The starting design is a nanobody of 125 residues that sits against a mostly helical face of the TusE/DsrC/DsvC family sulfur relay protein from Thermanaerosceptrum fracticalcis. Every structure and binding outcome here is computed rather than measured, and residues are numbered sequentially along each chain, not by an antibody scheme.

Target: MAMARMDREGYLVDWSEWDEEVAQVLARDEGIEHLTEKHWLVISFIRNYYEDFQQIPSLRKICTHTGLNTLEIYRLFPSGPVRGPCRIAGLSSLSGC

Starting nanobody: QVQLQESGGGLVQAGGSLRLSCAASGHGFSRYAIGWFRQAPGKEREFVGAIRVVIGTTSYADSVKDRFTISRDNAKNTVYLEMNNLKPEDTAVYYCAALGLRSSGLSSPSAYDYWGQGTQVTVSS

Computed backbone of the complex, before any changes:
């Protein structure tokens, strides 16, 4: 199997290599043992938003579209409510993570 | 994985309206975009429009933009294609399809992983 490439900071190098297995690998590196459906709502929103707008959504937009409040998102993503799910979605610091 | 079933096709006179349904079964429906495609006899499959289930954004082919509307009912795992002011050239088999999170190209049939069986729409003059 081909392994997805990560840069020195642990971000996915090639967006096209992302899949749900890569997402789970990144999640475990972030201290998330298993991605739940609530995790997937946030990750899905970020990927869809970036595909449509080439920008990372604000925390407010994430809350509005997922139906999750800010406290829930902080609990889901230990490294930060935007940075964590942004990295797991396959985006990098160059994309604004 | 997701399984898709279209319904609501039929015969309608030009200028009329019809609503198609795309019912999804399986897990992770919200992780998909749902695209509508159509295929007339002897022609290639043509993009009609799509909706990203989570974010709710829609896009449409220019030929249908002001006449067709895509909506969703997430409680029923269903996407709708509302077709208004139908023309004979809208006659085709209509398919719904699902695009996963790893794929891009909302208007490209080859990007879609799962397909329904199709429903016939016939517009008479």
């Amino acid at each position: 199997m081909a392994m997805a490439r990560m840069d020195r900071e642990g971000y996915l190098v090639d967006w096209s290599e992302w899949d749900e297995e890569v997402a789970q690998v990144l999640a475990r590196d972030e201290g998330i043992e298993h991605l739940t459906e609530k995790h997937w709502l946030v990750i899905s929103f970020i990927r869809n938003y970036y595909e449509d707008f080439q920008q990372i959504p604000s925390l407010r937009k994430i809350c509005t579209h997922t139906g999750l409040n800010t406290l829930e998102i902080y609990r889901l993503f230990p490294s930060g409510p935007v940075r964590g799910p942004c990295r797991i979605a396959g985006l990098s610091s160059l994309s604004g993570c | 994985q997701v399984q898709l079933q279209e319904s609501g096709g039929g015969l309608v006179q030009a200028g009329g309206s019809l609503r198609l349904s795309c019912a999804a079964s399986g897990h992770g429906f919200s992780r998909y975009a749902i695209g509508w495609f159509r295929q007339a006899p002897g022609k290639e499959r043509e993009f009609v429009g799509a909706i990203r289930v989570v974010i709710g954004t829609t896009s449409y082919a220019d030929s249908v933009k002001d006449r067709f509307t895509i909506s969703r009912d997430n409680a029923k795992n269903t996407v709708y294609l509302e077709m208004n002011n139908l023309k004979p050239e809208d006659t085709a088999v209509y398919y719904c399809a699902a695009l996963g999170l790893r794929s891009s190209g909302l208007s490209s049939p080859s990007a879609y992983d799962y397909w329904g069986q199709g429903t016939q729409v016939t517009v008479s003059s």

In CDR1, Arg31 forms salt bridges with the target's Glu20 and Glu37 and leans on Trp40. In CDR2, Arg52 and Thr57 engage target Asp52, Val54 rests on Phe45, and Ile55 lies across Phe45, Asn48 and Tyr49. In CDR3, Leu101 nestles among the target's Trp18, Trp40, Ser44 and Arg47, while Arg102 lies along Trp18 and Asp19. Each round mutates the nanobody and compares it with the parent, the best design so far.

## Round 1: positions 52, 57 and 104

Should Arg52 go to Lys, Thr57 to Ser and Ser104 to Arg, recognition of the target is predicted to improve. Lys52 forms salt bridges with both target Glu51 and Asp52, where arginine bridged only to Asp52, and Ser57 keeps the hydrogen bond to Asp52. Less favorably, Arg104 lands near the target's like-charged Arg47, and Leu101 loses a backbone hydrogen bond to that residue. Better charge pairing may outweigh these costs, though no single mutation can be credited. All three carry forward.

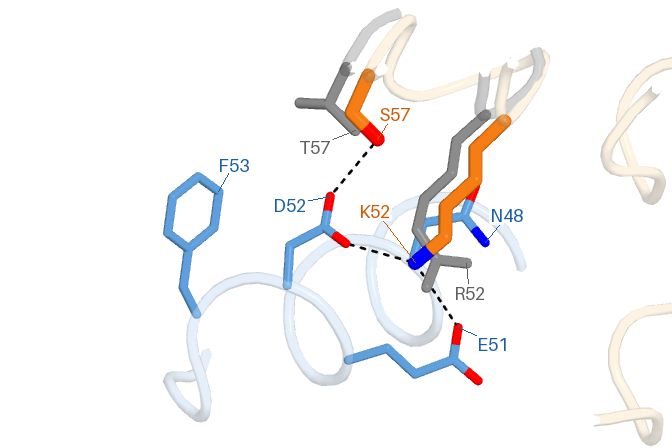
Arg52 to Lys and Thr57 to Ser near target Glu51 and Asp52, with old side chains gray, new ones orange and target residues blue. Only one of the repeated predictions is pictured each time, with dashes for its possible hydrogen bonds; the text follows the consensus of the predictions, so the two can differ.

## Round 2: positions 30, 55 and 101

With Ser30 to Phe, Ile55 to Leu and Leu101 to Gly, the modelled grip loosens sharply. Leu55 adds contact with target Asp52 and Phe53, and Phe30 only grazes Leu41. Gly101, having no side chain, gives up the packing among Trp18, Trp40, Ser44 and Arg47, which is the likeliest cost. The parent stays.

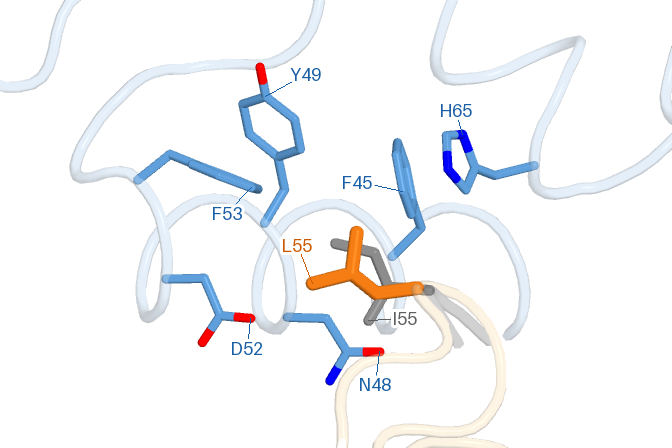
Ile55 to Leu beside target Phe45, Tyr49 and Phe53.

## Round 3: positions 53 and 111

The variant with Val53 to Ile and Ala111 to Glu looks like a better binder than the parent in the prediction. Neither position touches the target consistently, before or after. Arg102 picks up packing against target Trp18, but the contacts don't really explain the gain. This becomes the parent.

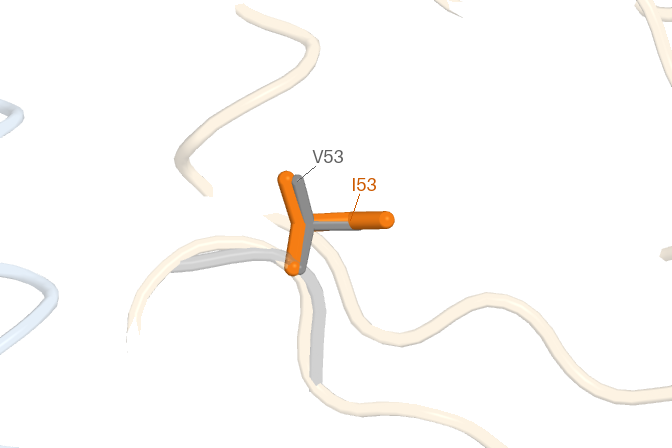
Val53 to Ile, with no target residue close enough to draw.

## Round 4: position 57

Should Ser57 become Gln, predicted recognition deteriorates badly. The hydrogen bond to target Asp52 disappears, and Arg102 slips off Trp18. Glutamine can donate hydrogen bonds, but it is probably too long for a spacing that suits serine's hydroxyl.

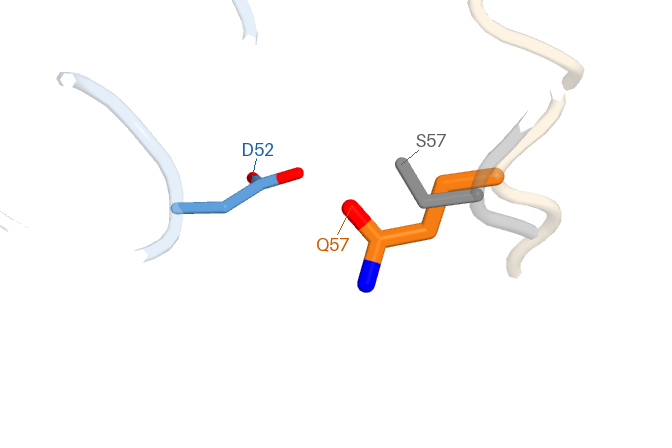
Ser57 to Gln next to target Asp52.

## Round 5: position 54

The computed grip of the Val54 to His variant loosens greatly. Valine rests on target Phe45, whereas histidine yields no reliable placement of the nanobody. A bulkier, polar ring plausibly fits this greasy spot poorly.

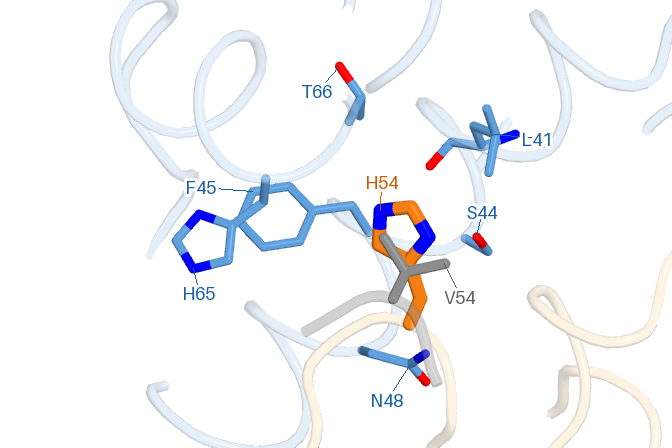
Val54 to His among target Leu41, Phe45 and His65.

## Round 6: positions 57 and 102

The variant with Ser57 to Asn and Arg102 to Met looks like a far worse binder in the model. Asn57 still hydrogen bonds to target Asp52. Met102 touches Asp19 but leaves Trp18, and Leu101 loses its packing against Arg47. CDR3 seems less well seated, though this round can't divide the blame.

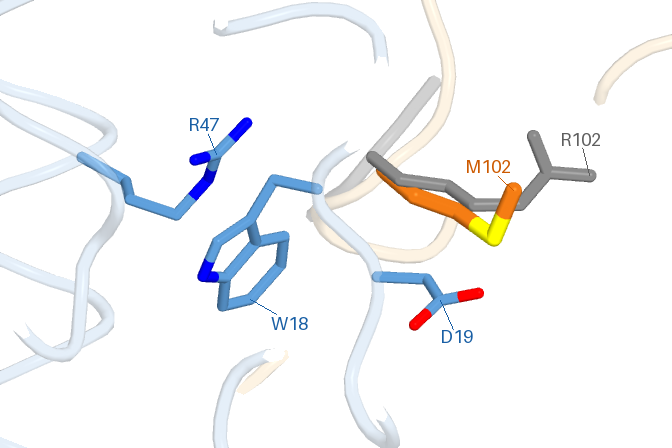
Arg102 to Met near target Trp18 and Asp19.

## Round 7: positions 28, 30 and 101

Should Gly28 go to Ala, Ser30 to Phe and Leu101 to Tyr, recognition is expected to deteriorate severely. In the parent, Gly28 and Ser30 only brush the target around Glu37, while Leu101 is well packed. The variant has no trustworthy pose, so crowding by the new rings is only a guess.

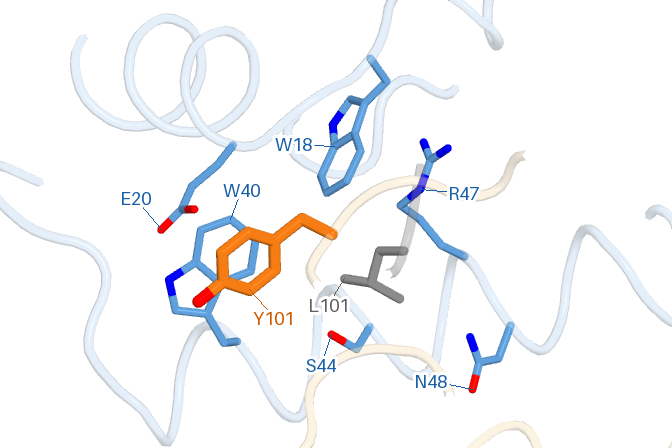
Leu101 to Tyr among target Trp18, Trp40 and Arg47.

## Round 8: position 31

Arg31 to Leu loosens the predicted grip considerably. Leucine still lies against target Trp40 but cannot replace the salt bridge to Glu20, and Leu101 loses contact with Arg47. Hydrophobic packing appears to be only part of arginine's job here.

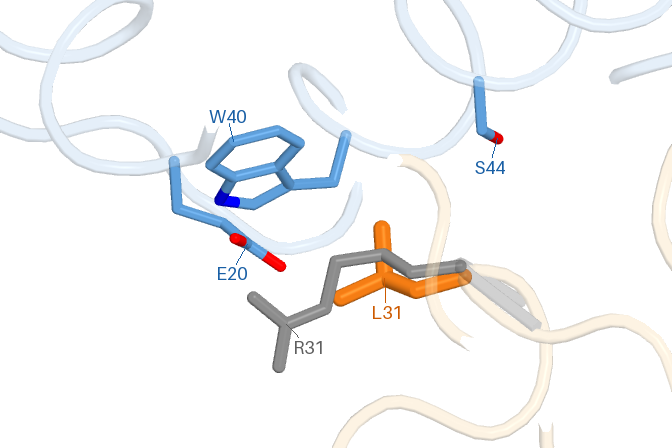
Arg31 to Leu beside target Glu20 and Trp40.

## Round 9: positions 101 and 103

The variant with Leu101 to Lys and Ser103 to Pro is modelled as a much worse binder, with no dependable pose. Lysine would put a positive charge where leucine packs against target Arg47. Proline would constrain the loop where serine merely skims Glu51. Either could be responsible.

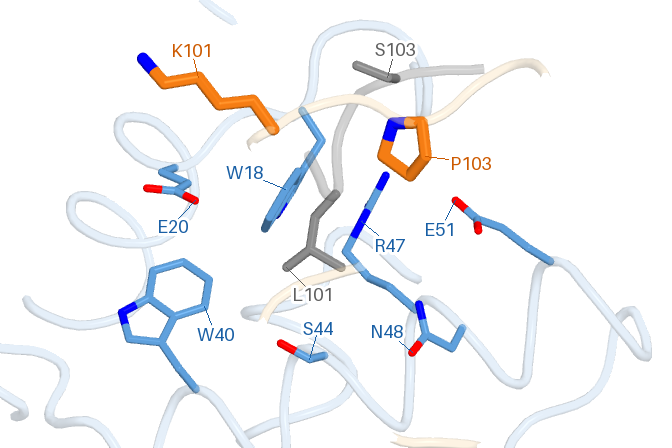
Leu101 to Lys and Ser103 to Pro, laid onto the parent's pose near target Trp40, Arg47 and Glu51.

## Round 10: position 101

Should Leu101 alone become Thr, computed recognition deteriorates sharply. Threonine reaches target Trp18 and Trp40 but no longer Ser44 or Arg47, and a new contact between Val54 and Ser44 doesn't compensate. This isolates position 101, and suggests that a shorter, more polar side chain underfills the site.

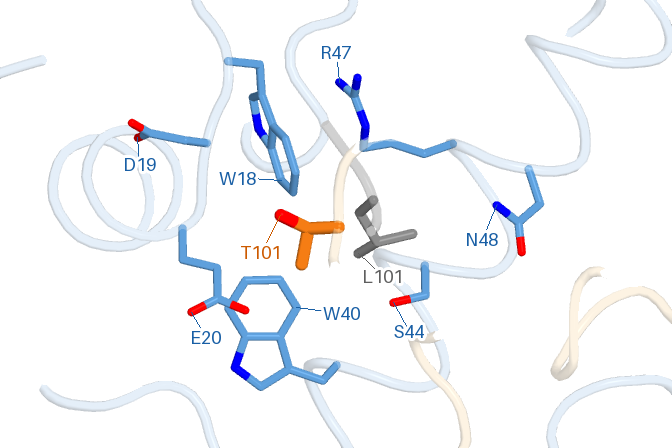
Leu101 to Thr among target Trp18, Trp40, Ser44 and Arg47.

## Round 11: position 54

The modelled grip of the Val54 to Met variant loosens. Methionine keeps target Phe45 and extends to Leu41, Ser44, His65 and Thr66, while Arg102 comes off Trp18. Touching more of the target isn't automatically better. Together with histidine's result, this suggests the spot prefers something compact.

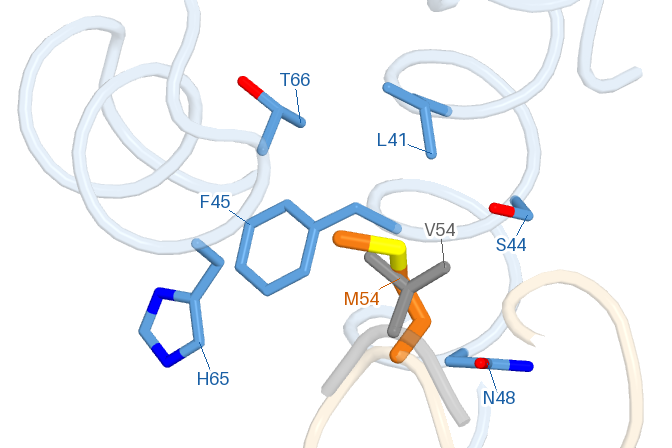
Val54 to Met near target Leu41, Phe45, His65 and Thr66.

## Round 12: position 57

On its own, Ser57 to Asn looks like a worse binder in the prediction. The hydrogen bond to target Asp52 survives, so the contacts don't explain the drop. It is milder than in round 6, hinting that Met102 added a cost there.

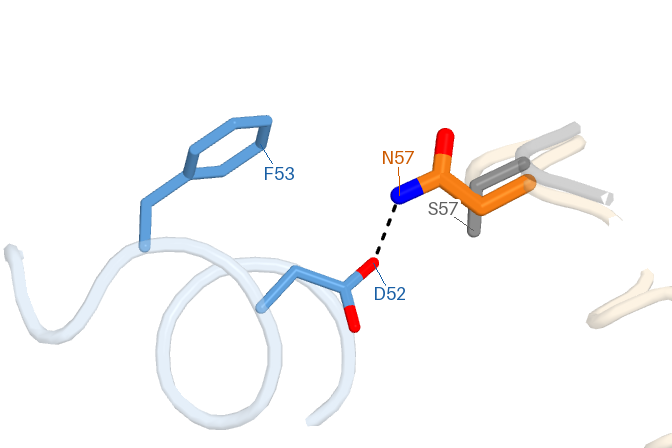
Ser57 to Asn beside target Asp52 and Phe53.

## Round 13: positions 57, 102 and 104

Should Ser57 go to Glu, Arg102 to Met and Arg104 to Ile, predicted recognition deteriorates drastically, and no convincing pose emerges. Glu57 would face target Asp52 with a like charge, and Ile104 cannot make the hydrogen bond that Arg104 now offers the backbone of target Ser16. Losing both arginines may also hurt on this acidic surface.

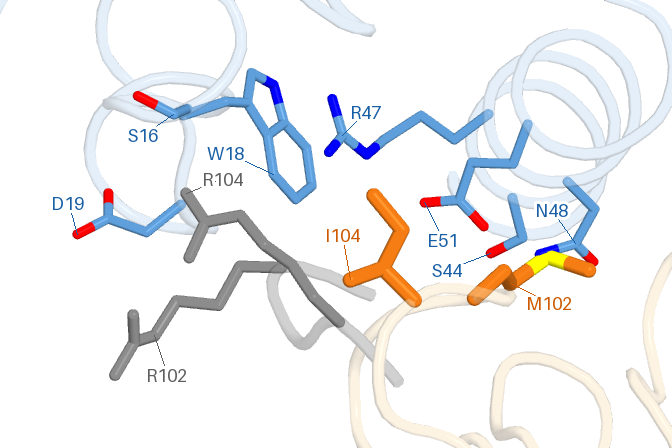
Arg102 to Met and Arg104 to Ile, laid onto the parent's pose near target Ser16, Trp18 and Asp19.

## Round 14: position 31

With Arg31 to His, the expected grip loosens greatly. Like leucine, histidine keeps target Trp40 and loses Glu20. A new backbone hydrogen bond from Gly28 to target Glu37 doesn't rescue it. Histidine is shorter and mostly neutral, which again points to arginine's reach and charge.

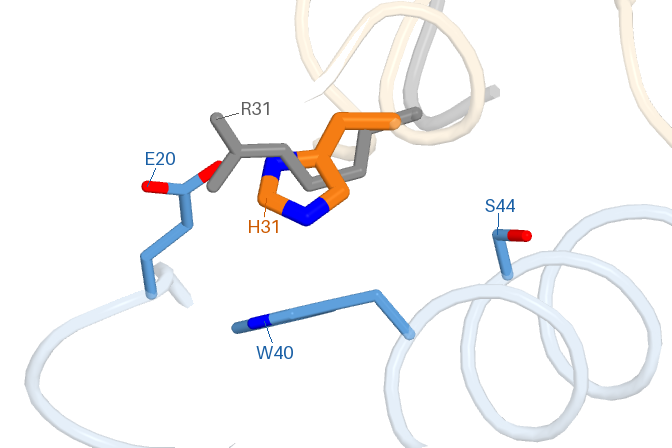
Arg31 to His beside target Glu20 and Trp40.

## Round 15: position 102

The Arg102 to Ser variant is predicted to bind neither better nor worse than the parent. Serine still lies against target Trp18 and Asp19, so arginine's length and charge seem dispensable here. With no gain, the parent keeps Arg102.

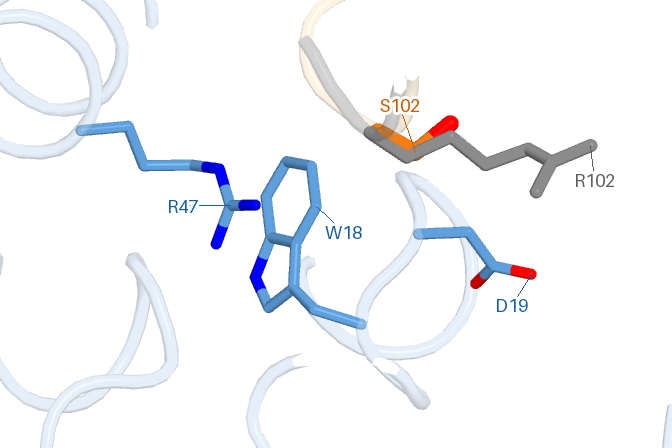
Arg102 to Ser near target Trp18 and Asp19.

## Round 16: position 105

Should Gly105 become Asp, modelled recognition improves. Neither residue makes lasting contact with the target, but neighboring Arg104 now forms a salt bridge with target Glu51, while Arg102 leaves Trp18. Replacing a flexible glycine may bias the loop toward a shape that aims Arg104 at the acid. Asp105 carries forward.

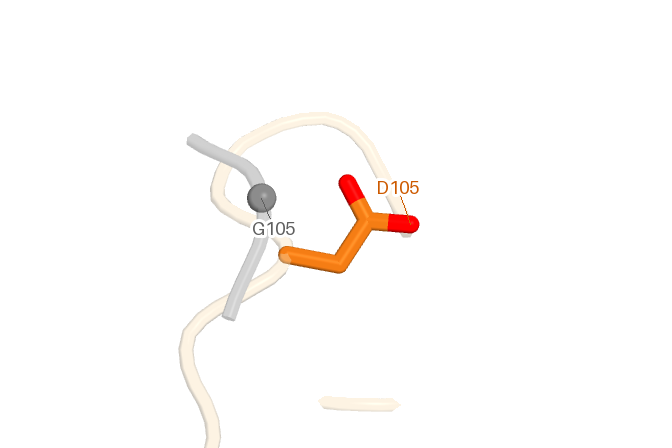
Gly105 to Asp, with no target residue near enough to show.

## Round 17: positions 28 and 54

With Gly28 to Leu and Val54 to Leu, the computed grip loosens sharply. Leu28 makes no stable contact and Leu54 still meets target Phe45, but the nanobody shifts. Its Tyr32 gains contact with target Asn48 and Asp52, and Ile55 with Asp52. Meanwhile, Arg31 loses Glu37 and Trp40, and Lys52 loses Asn48. Added bulk at either position could drive this trade.

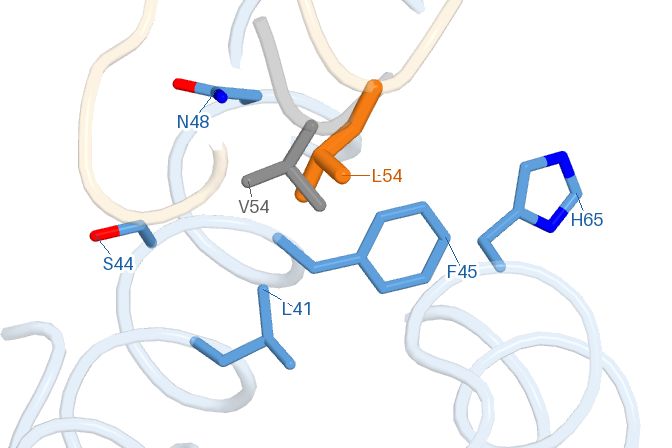
Val54 to Leu near target Leu41, Phe45 and His65.

## Round 18: positions 30, 54 and 101

The variant with Ser30 to Asn, Val54 to Met and Leu101 to Ser looks like a far worse binder in the model, and it finds no credible pose. Met54 was already unfavorable alone, and serine probably underfills leucine's site between target Trp18 and Trp40, as threonine seemed to. Asn30's share is unknown.

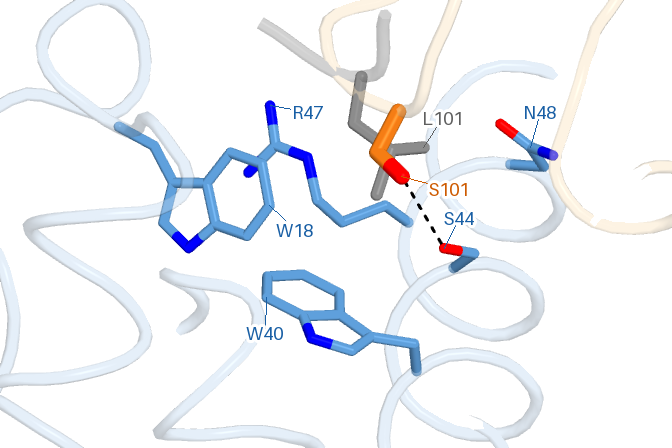
Leu101 to Ser among target Trp18, Trp40 and Arg47.

## The resulting design

The best design comes from round 16 and carries Arg52 to Lys, Val53 to Ile, Thr57 to Ser, Ser104 to Arg, Gly105 to Asp and Ala111 to Glu. It is predicted to bind far better than the start, with a confidently modelled interface.

Final nanobody: QVQLQESGGGLVQAGGSLRLSCAASGHGFSRYAIGWFRQAPGKEREFVGAIKIVIGSTSYADSVKDRFTISRDNAKNTVYLEMNNLKPEDTAVYYCAALGLRSRDLSSPSEYDYWGQGTQVTVSS

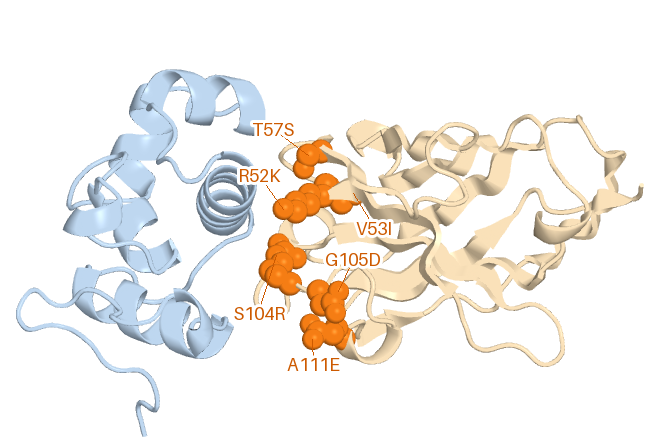
The final complex, with the target pale blue, the nanobody pale orange and the mutated side chains as orange spheres.

## What this target wants

The predictions favor hydrophobic side chains of the right size, backed by positive charges facing the target's acids. On the nanobody, that means Leu101 between target Trp18, Trp40, Ser44 and Arg47, a compact Val54 on Phe45, and Ile55 across Phe45, Asn48 and Tyr49. Arg31 pairs with target Glu20 and Glu37 while covering Trp40, Lys52 with Glu51 and Asp52, and Arg104 with Glu51, apparently helped by its neighbor Asp105. Position 57 does best with a small hydroxyl for target Asp52, while 102 tolerates serine.

The same predictions argue against removing the charge at 31, enlarging 54, putting an amide at 57, or trading Leu101 for something small or polar. Extra contacts are not worth having if they disturb these anchors.